# Designing a nanobody against ribosome-binding factor A

The target is ribosome-binding factor A from an alphaproteobacterium, a protein that helps the small ribosomal subunit mature. The site combines an exposed patch of β-sheet, a neighbouring loop and a C-terminal helix bearing both hydrophobic and acidic side chains, with an N-terminal helix at its edge.

Target sequence: MKPDRNGPRRLRMGETVRHAMAGILARATFRDPDLQALDMVTVSEVVMSPDLKQATAFVSMMGRDDTDDTVAALNRAAGRIRGELGRMLDAKFTPRLRFQRDRSFEEADRIEALIRRNQHGS

Starting nanobody: QVQLQESGGGLVQPGGSLRLSCAASGSIFRFNLVGWYRQAPGKQREPVAISKSADRTIYAEPVKGRFTISRDNAQNKVYLQMNSLKPEDTAVYYCWLWTRLTQKESWGQGTQVTVSS

Predicted complex (target, then binder):
């Protein structure tokens, strides 16, 4: 099992990218119809690859079923967003961006429902 | 897949306490769902205590007020403090992790807790 030698740096860089990304998405104007509700998007976490060359941004939209369409559109726009990110970072290179739906809230809801069933049915 | 290893189980008298711990071979409990399930003989595995974040937890009703889940992100461990143990708490206790990146769950091998006179 290889140790994570960049662990603290990965967490710090992830936090830096998340903050910058939130600003970019708040100010950006896109023609893509699937990116017209960015004010409903939360970037909940950014996880850096071990080599710091890729950033995976986890996004959620409160109570919406179209989150997957928004995520696909963000990935289509990843190159433009990376360009904006590069202008904001004080780093020698800008990570490549990947957007993914944050399903942790759905999983927590599933577990809460299971607990309620176990209290009443078993 | 992250490997999980539990420790701290054993035989205890009613009213006693145990602390279970779970160590991960991976690096991150911090932003993932982590917790404990248990399975008594002849019953389905059930959630006991789930940490959604550092300050948000979900407890099964029979254990509220008696069990406390906690995390140590620096040591990459999660704990279950079990107080006021009752015979009905007898079960195999499993550490559980759900990772945001892969959207997959991981399980430990389980540790036996037996509450008996």
């Amino acid at each position: 099992m290889k140790p994570d030698r960049n662990g603290p740096r990965r967490l710090r860089m992830g936090e830096t990218v998340r903050h910058a990304m939130a600003g970019i998405l708040a100010r950006a104007t896109f023609r893509d119809p699937d990116l017209q509700a960015l004010d409903m998007v939360t970037v909940s976490e950014v996880v850096m690859s071990p080599d710091l060359k890729q950033a995976t941004a986890f996004v959620s939209m409160m109570g919406r079923d179209d989150t997957d369409d928004t995520v696909a559109a963000l990935n289509r726009a990843a190159g433009r967003i990376r360009g904006e990110l590069g202008r904001m970072l004080d780093a020698k290179f800008t990570p490549r961006l990947r957007f993914q739906r944050d399903r942790s809230f759905e999983e927590a809801d599933r577990i809460e429902a299971l607990i309620r069933r176990n209290q009443h049915g078993s | 897949q992250v490997q999980l290893q539990e420790s701290g189980g054993g035989l205890v008298q009613p009213g006693g306490s145990l602390r279970l711990s779970c160590a991960a071979s991976g690096s991150i409990f911090r932003f993932n769902l982590v917790g404990w399930y248990r399975q008594a003989p002849g019953k389905q595995r059930e959630p006991v205590a789930i940490s959604k974040s550092a300050d948000r937890t979900i407890y099964a009703e029979p254990v509220k007020g008696r069990f406390t889940i906690s995390r140590d992100n620096a040591q990459n461990k999660v704990y279950l403090q079990m107080n006021s143990l009752k015979p009905e708490d007898t079960a195999v206790y499993y550490c559980w992790l759900w990772t945001r990146l892969t959207q997959k769950e991981s399980w430990g091998q389980g540790t036996q807790v037996t509450v008996s006179s």

All structures and binding effects here are computed predictions, and experiments might show something different. Numbering runs sequentially along each chain, without an antibody scheme. Target residues are labelled as such, and all others belong to the nanobody. Each round is compared with the parent sequence, meaning the best design so far.

## CDR1 and the base of CDR3

Round 1 combines Phe31→Tyr and Trp96→Gln. Phe31 in CDR1 lies against target Leu11 and Glu45, while Trp96 in CDR3 covers target Glu107 and Ile111. The pair is predicted to be deleterious. Tyr31 keeps the same neighbours, but Gln96 makes no lasting contact, and Leu101 loses its backbone hydrogen bond to target Gln100. A new salt bridge from Glu105 to target Arg110 apparently cannot compensate.

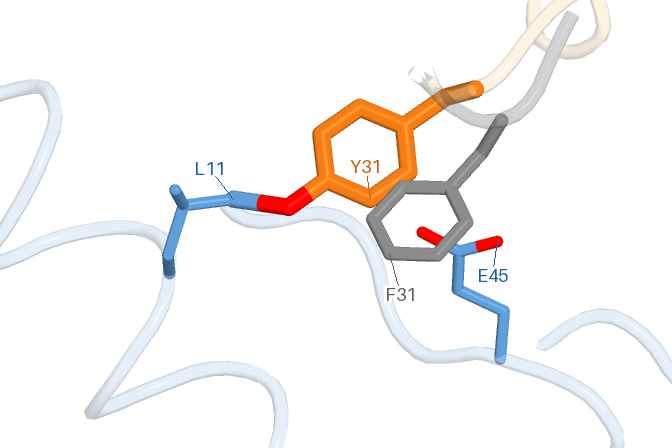
Phe31→Tyr beside target Leu11 and Glu45, with the old side chain in gray, the new one in orange and target residues in blue. These views use one predicted model apiece and draw its polar contacts as dashes; the text follows the consensus of the predictions, so the two can differ.

Round 2 makes Phe31→Leu and Leu33→Val, shrinking the ring beside target Leu11 and Glu45 and the side chain against target Glu107. This variant is predicted to bind much more weakly. It has no reliable modelled placement, so lost CDR1 packing is only a possible explanation.

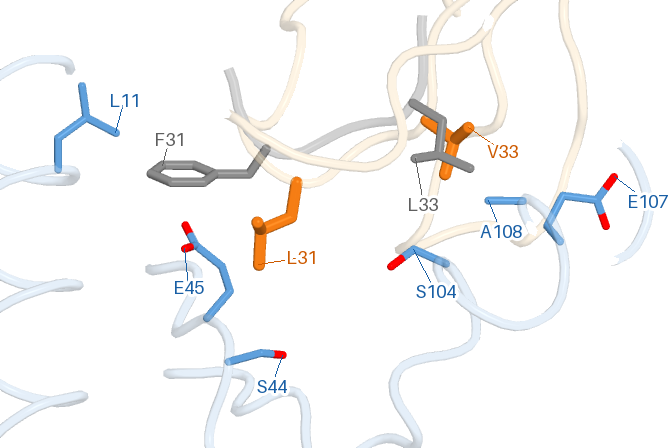
Leu33→Val and Phe31→Leu with target Leu11, Glu45, Ser104 and Glu107.

## The CDR3 tip and the sheet

In round 3 the changes are Leu101→Ala and Lys104→Leu. Leu101 rests on target Thr56 and Phe58 and bonds through its backbone to target Gln100, whereas Lys104 has no stable partner. The result is predicted to be deleterious. Ala101 only grazes target Phe58, Leu104 stays unengaged, and Arg100 loses its hydrogen bond to target Ser104. A methyl group is probably too small to cover this part of the sheet.

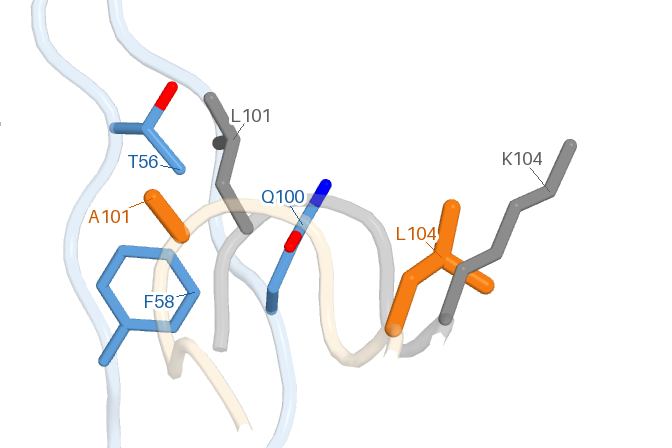
Leu101→Ala and Lys104→Leu with target Thr56, Phe58 and Gln100.

Round 4 pairs Thr99→Asp, at a position with no regular contact, with Leu101→Phe, over target Thr56 and Phe58. The variant is predicted to bind much more tightly, and it becomes the parent sequence. Phe101 keeps the leucine's contacts, including the backbone bond, and also reaches target Val47, while Arg30 settles against target Leu11. The broad ring plausibly fills this largely hydrophobic patch better. Asp99 has no steady partner, but an effect on loop shape cannot be excluded.

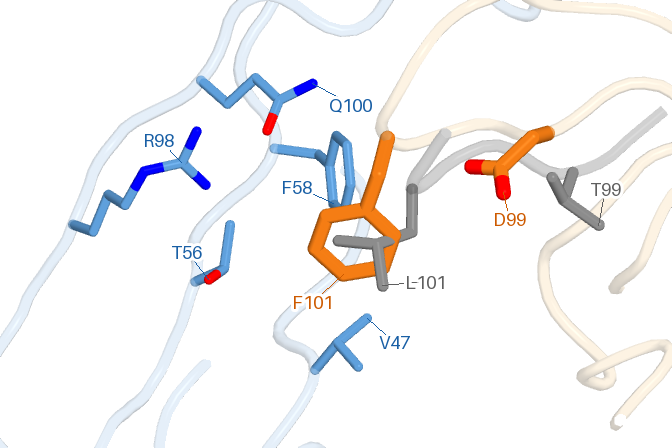
Leu101→Phe and Thr99→Asp with target Val47, Thr56, Phe58 and Gln100.

Round 5 tries Arg30→Tyr and Arg100→Asn. Arg30 touches target Leu11. Arg100 lies along target Glu45 and Phe58, forms a salt bridge with target Asp102 and hydrogen-bonds to target Ser104. Binding is predicted to be weaker. Tyr30 still meets target Leu11, and Asn100 makes hydrogen bonds to target Gln100, Asp102 and Arg103. These neutral bonds may be a poor substitute for a long, positive side chain between acidic residues.

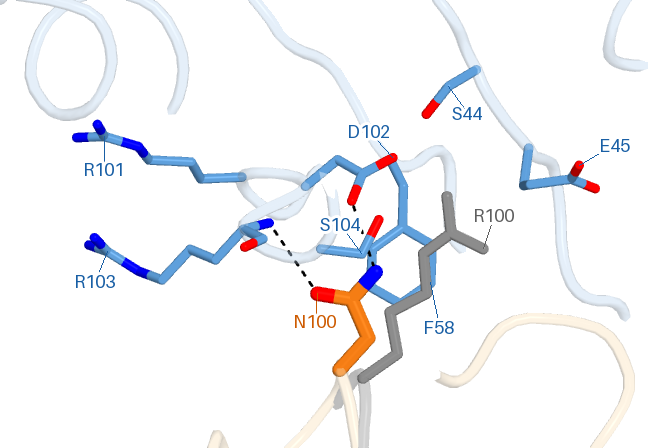
Arg100→Asn among target Glu45, Phe58, Asp102, Arg103 and Ser104.

## The CDR1 edge and the C-terminal helix

Round 6 introduces Phe29→Leu, where the ring touches target Val47, and Ser53→Pro, at a CDR2 position without a stable contact. Together they are predicted to be strongly deleterious. Neither new residue engages the target, and both Arg30 and Phe31 come away from target Leu11. Phe29 may brace CDR1, or the proline may distort CDR2.

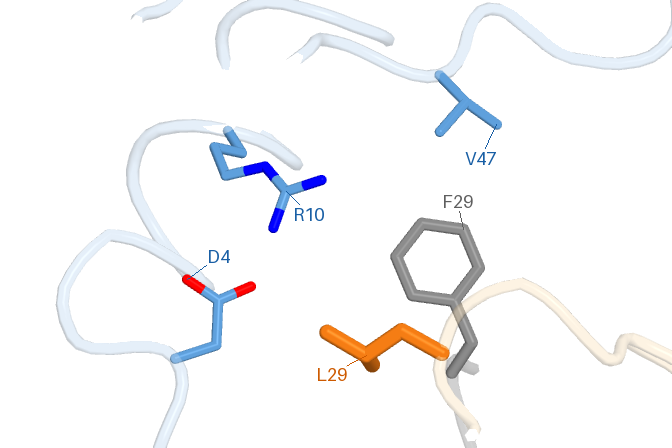
Phe29→Leu with target Asp4, Arg10 and Val47.

Round 7 makes Ile58→Val and Trp98→Phe. Ile58 in CDR2 sits on target Ala108 and Glu112, and Trp98 spans target Arg103, Ser104 and Glu107, where the helix begins. The variant is predicted to bind far more weakly. Yet Phe98 keeps the same partners, Val58 trades target Ala108 for target Ile115, and Lys52 gains a salt bridge to target Glu112. The contacts do not explain so large a loss.

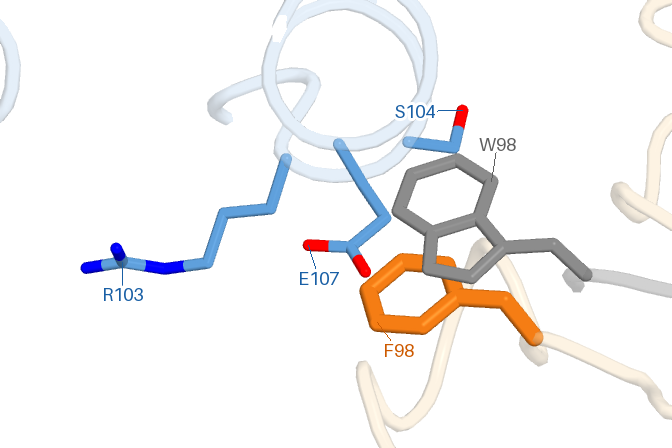
Trp98→Phe against target Arg103, Ser104 and Glu107.

In round 8, Arg30→Phe alters the contact with target Leu11, and Ile58→Arg alters those with target Ala108 and Glu112. The combination is predicted to be deleterious. Phe30 stays on target Leu11, while Arg58 forms a salt bridge with target Glu112 but leaves target Ala108. An exposed ion pair competes with water and may be worth less than the packing it replaces.

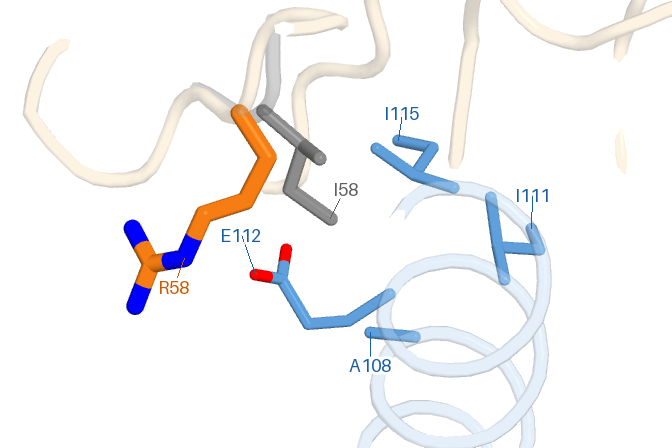
Ile58→Arg beside target Ala108, Ile111, Glu112 and Ile115.

Round 9 brings Phe29→Glu and Trp98→Lys, replacing the ring on target Val47 and the ring across target Arg103, Ser104 and Glu107. Much weaker binding is predicted. No dependable arrangement of the complex emerges. Flexible, charged side chains probably cannot supply the same packing, even with an acidic target residue near the lysine.

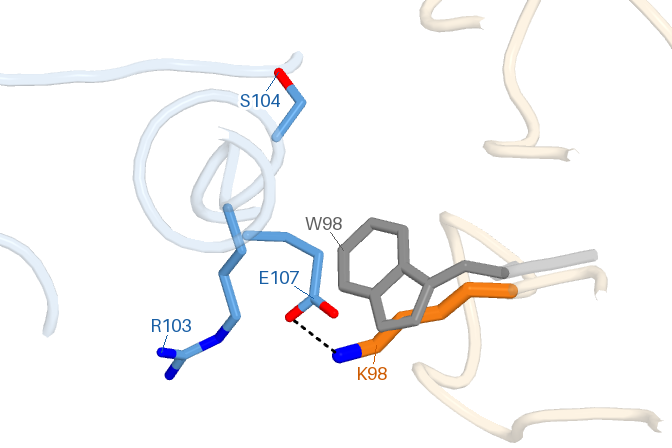
Trp98→Lys with target Arg103, Ser104 and Glu107.

## Around target Glu45 and the start of the helix

Round 10 combines Phe31→Tyr with Arg100→Gln. In the parent sequence, Phe31 touches target Leu11, Glu45 and Val47, and Arg100 pairs with target Asp102. The changes are predicted to be deleterious. Tyr31 loses target Leu11, and Gln100 bonds to the backbone of target Arg103 and Ser104 but cannot form a salt bridge. This echoes rounds 1 and 5, so either change could be responsible.

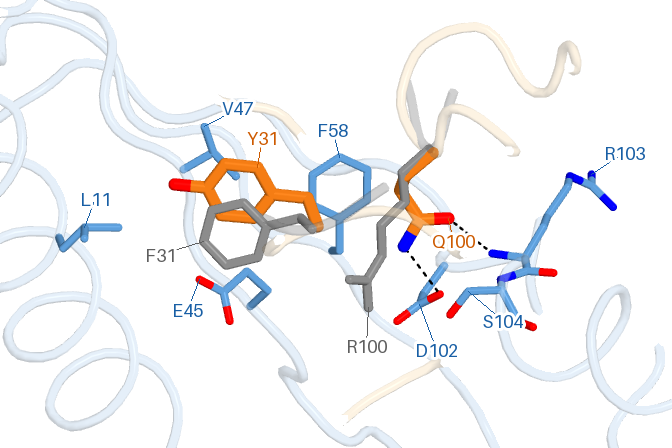
Arg100→Gln and Phe31→Tyr with target Leu11, Glu45, Val47, Phe58 and Asp102.

Round 11 tests Leu33→Asn, against target Ser104 and Glu107, together with Ile50→Leu, against target Ile111. This design is predicted to bind much more weakly. Asn33 exchanges its packing for a hydrogen bond to the backbone of target Ser104. Leu50 gains target Ala108 as Ile58 loses it. Stripping water from the polar amide may cost more than its new bond returns.

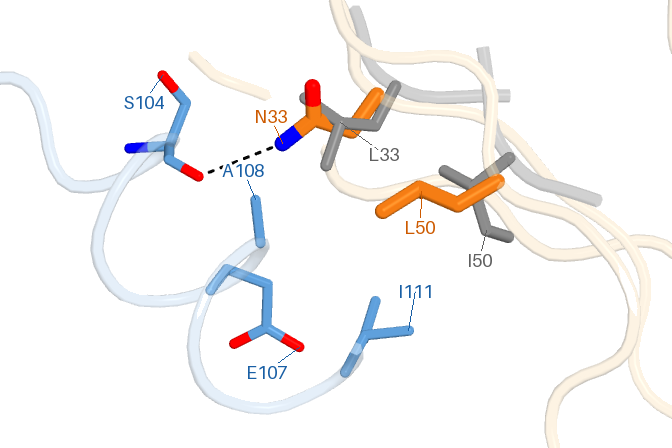
Leu33→Asn and Ile50→Leu with target Ser104, Glu107, Ala108 and Ile111.

Round 12 makes Leu33→Lys and Trp98→Asp, at positions that both touch target Ser104 and Glu107. The effect is predicted to be strongly deleterious, and the nanobody cannot be placed with confidence. Although these target residues are polar, they seem to suit nonpolar cover, and Asp98 could also be repelled by target Glu107.

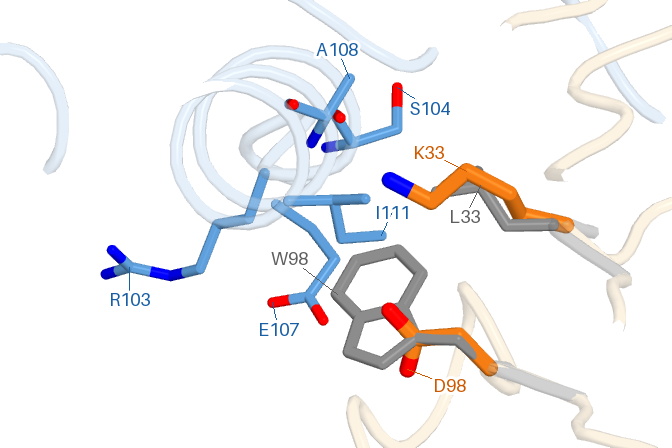
Leu33→Lys and Trp98→Asp laid onto the parent's pose, with target Arg103, Ser104 and Glu107.

In round 13 the changes are Arg30→Trp and Phe31→Lys. Both old residues touch target Leu11, and Phe31 also reaches target Glu45 and Val47. Binding is predicted to be far weaker. Trp30 only brushes target Leu11 and Glu45. Lys31 forms a salt bridge with target Glu45 but gives up the ring's hydrophobic partners, which probably matter more.

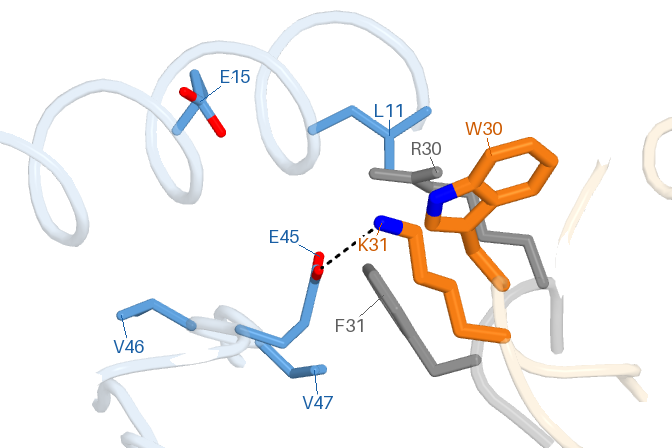
Phe31→Lys and Arg30→Trp with target Leu11, Glu15, Glu45 and Val47.

Round 14 repeats Phe31→Lys, now with Gln103→Tyr, at a CDR3 position resting on target Arg103. This pair is predicted to be deleterious. Lys31 touches only target Glu45, while Tyr103 keeps its neighbour and adds hydrogen bonds to target Gln100 and the backbone of target Arg101. The loss is milder than in round 13, which could reflect either those bonds or the retention of Arg30.

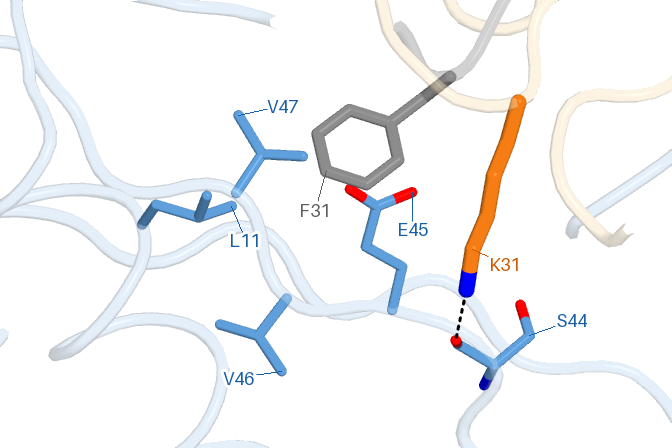
Phe31→Lys with target Leu11, Ser44, Glu45 and Val47.

## CDR3 along the target loop

Round 15 makes Trp98→Leu and Arg100→Gly, removing the ring over target Arg103, Ser104 and Glu107 and the salt bridge to target Asp102. The result is predicted to be roughly neutral, and the parent sequence is kept. The nanobody shifts: Leu98 touches target Glu107, Gly100 bonds backbone to backbone with target Arg103, and CDR1 leaves target Leu11 while gaining contacts at target Ser44 and Glu45. This different fit apparently offsets the losses, so neither Trp98 nor Arg100 is indispensable.

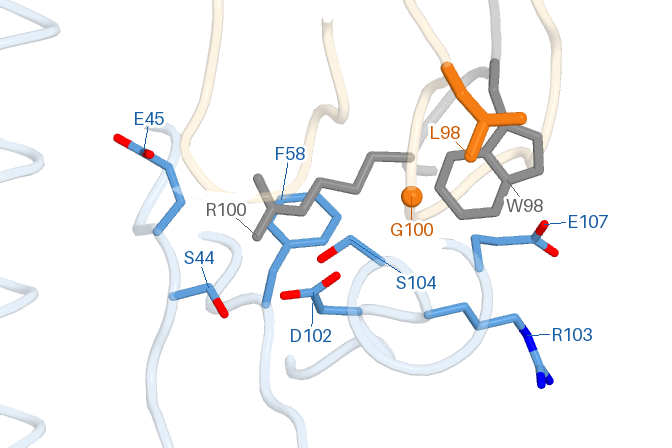
Arg100→Gly and Trp98→Leu with target Phe58, Asp102, Arg103 and Glu107.

Round 16 pairs Ile50→Tyr, on target Ile111, with Arg100→Pro, beside target Phe58, Asp102 and Ser104. The variant is predicted to bind much more weakly, and its position on the target is uncertain. Tyrosine may crowd the helix. Proline also restricts the backbone and lacks an amide hydrogen, so it may prevent the adjustment seen with glycine.

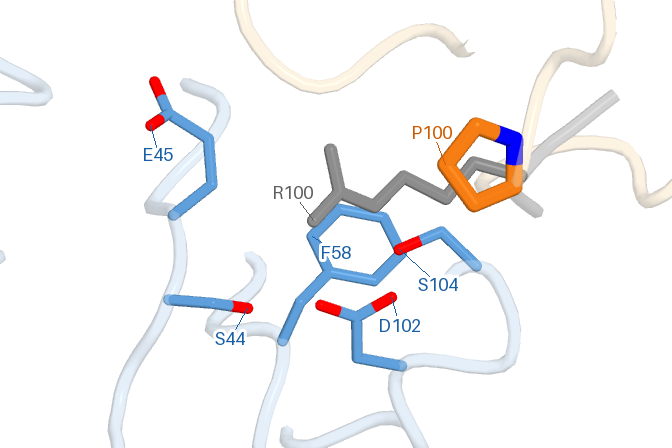
Arg100→Pro with target Glu45, Phe58, Asp102 and Ser104.

## CDR1 and CDR2 across the sheet and helix

Round 17 introduces Ile28→Phe and Leu33→Ile. Ile28 has no consistent contact, and Leu33 lies on target Ser104 and Glu107. The pair is predicted to be beneficial and is carried forward in the parent sequence. Phe28 reaches target Val47, Ile33 keeps the leucine's partners, and Arg56 gains a salt bridge to target Asp109. Extra aromatic cover on the sheet is a plausible cause, although neither change is tested alone.

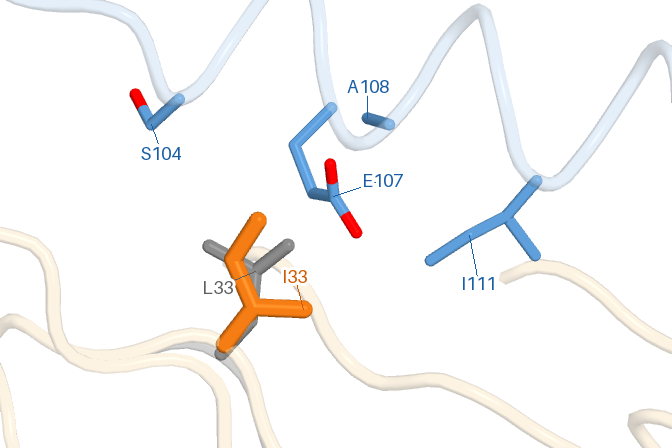
Leu33→Ile with target Ser104, Glu107, Ala108 and Ile111.

Round 18 applies Ile58→Val and Trp98→Phe to this new parent sequence, where Ile58 still meets target Ala108 and Glu112, and Trp98 covers the start of the helix. As in round 7, they are predicted to be strongly deleterious. Phe98 retains its partners and Val58 moves toward target Ile115. Lys52 leaves target Ser104 and Phe105 and pairs with target Glu112, while Arg56 loses target Asp109. The smaller side chains may subtly change how CDR2 sits on the helix.

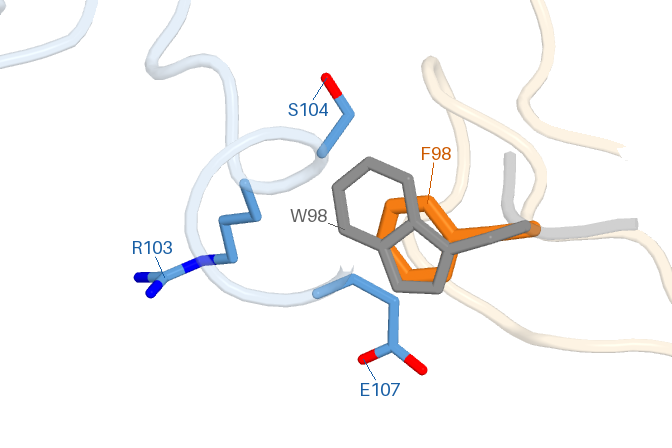
Trp98→Phe beside target Arg103, Ser104 and Glu107.

Round 19 makes Ile33→Arg and Arg56→Asn. Ile33 contacts target Ser104 and Glu107, and Arg56 forms salt bridges with target Asp109 and Glu112. Far weaker binding is predicted, with no trustworthy model of the complex. Arginine may be too bulky or polar at position 33, and asparagine removes a charge that complements the acidic helix.

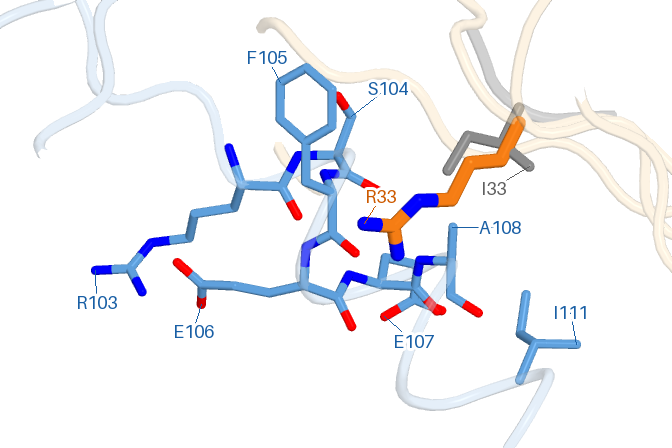
Ile33→Arg laid onto the parent's pose, with target Ser104, Glu107, Ala108 and Ile111.

## The whole interface

The best design comes from round 17 and carries Ile28→Phe, Leu33→Ile, Thr99→Asp and Leu101→Phe. It is predicted to bind much more tightly than the starting nanobody, with a confidently modelled interface.

Final sequence: QVQLQESGGGLVQPGGSLRLSCAASGSFFRFNIVGWYRQAPGKQREPVAISKSADRTIYAEPVKGRFTISRDNAQNKVYLQMNSLKPEDTAVYYCWLWDRFTQKESWGQGTQVTVSS

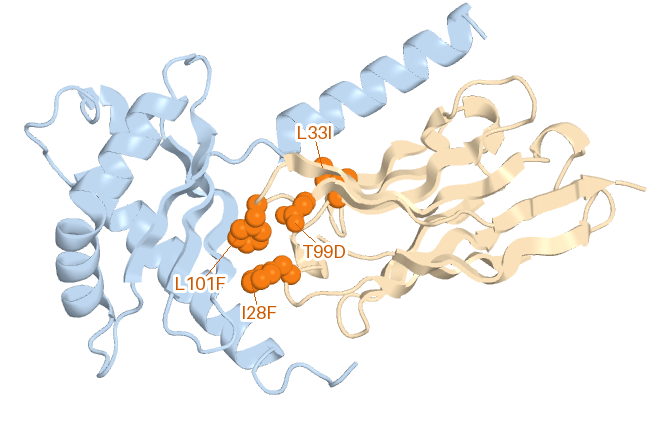
The final complex, with the target in pale blue, the nanobody in pale orange and the side chains that differ from the start as orange spheres.

Because every round changes a pair of residues, preferences at single positions are inferences. On the sheet, the predictions favor aromatic cover: Phe101 over target Val47, Thr56 and Phe58, with Phe28 and Phe31 also meeting target Val47 and Phe31 extending to target Leu11.

Along the C-terminal helix they favor leucine or isoleucine at position 33, Ile50 and Trp96 against target Ile111, Ile58 against target Ala108, and Trp98 where the helix begins. Framework Pro47 also covers target Ile111, Leu114 and Ile115, though it is never varied. Positive charge appears best placed at Arg56, facing target Asp109 and Glu112, and at Arg100, between target Glu45 and Asp102, although a shifted pose tolerates Leu98 with Gly100.

The predictions disfavor charged or polar replacements for the hydrophobic CDR1 residues, charge at position 98, a very small residue at 101, and the variants with proline at 53 or 100. Above all, they favor keeping hydrophobic packing over trading it for a new salt bridge or hydrogen bond.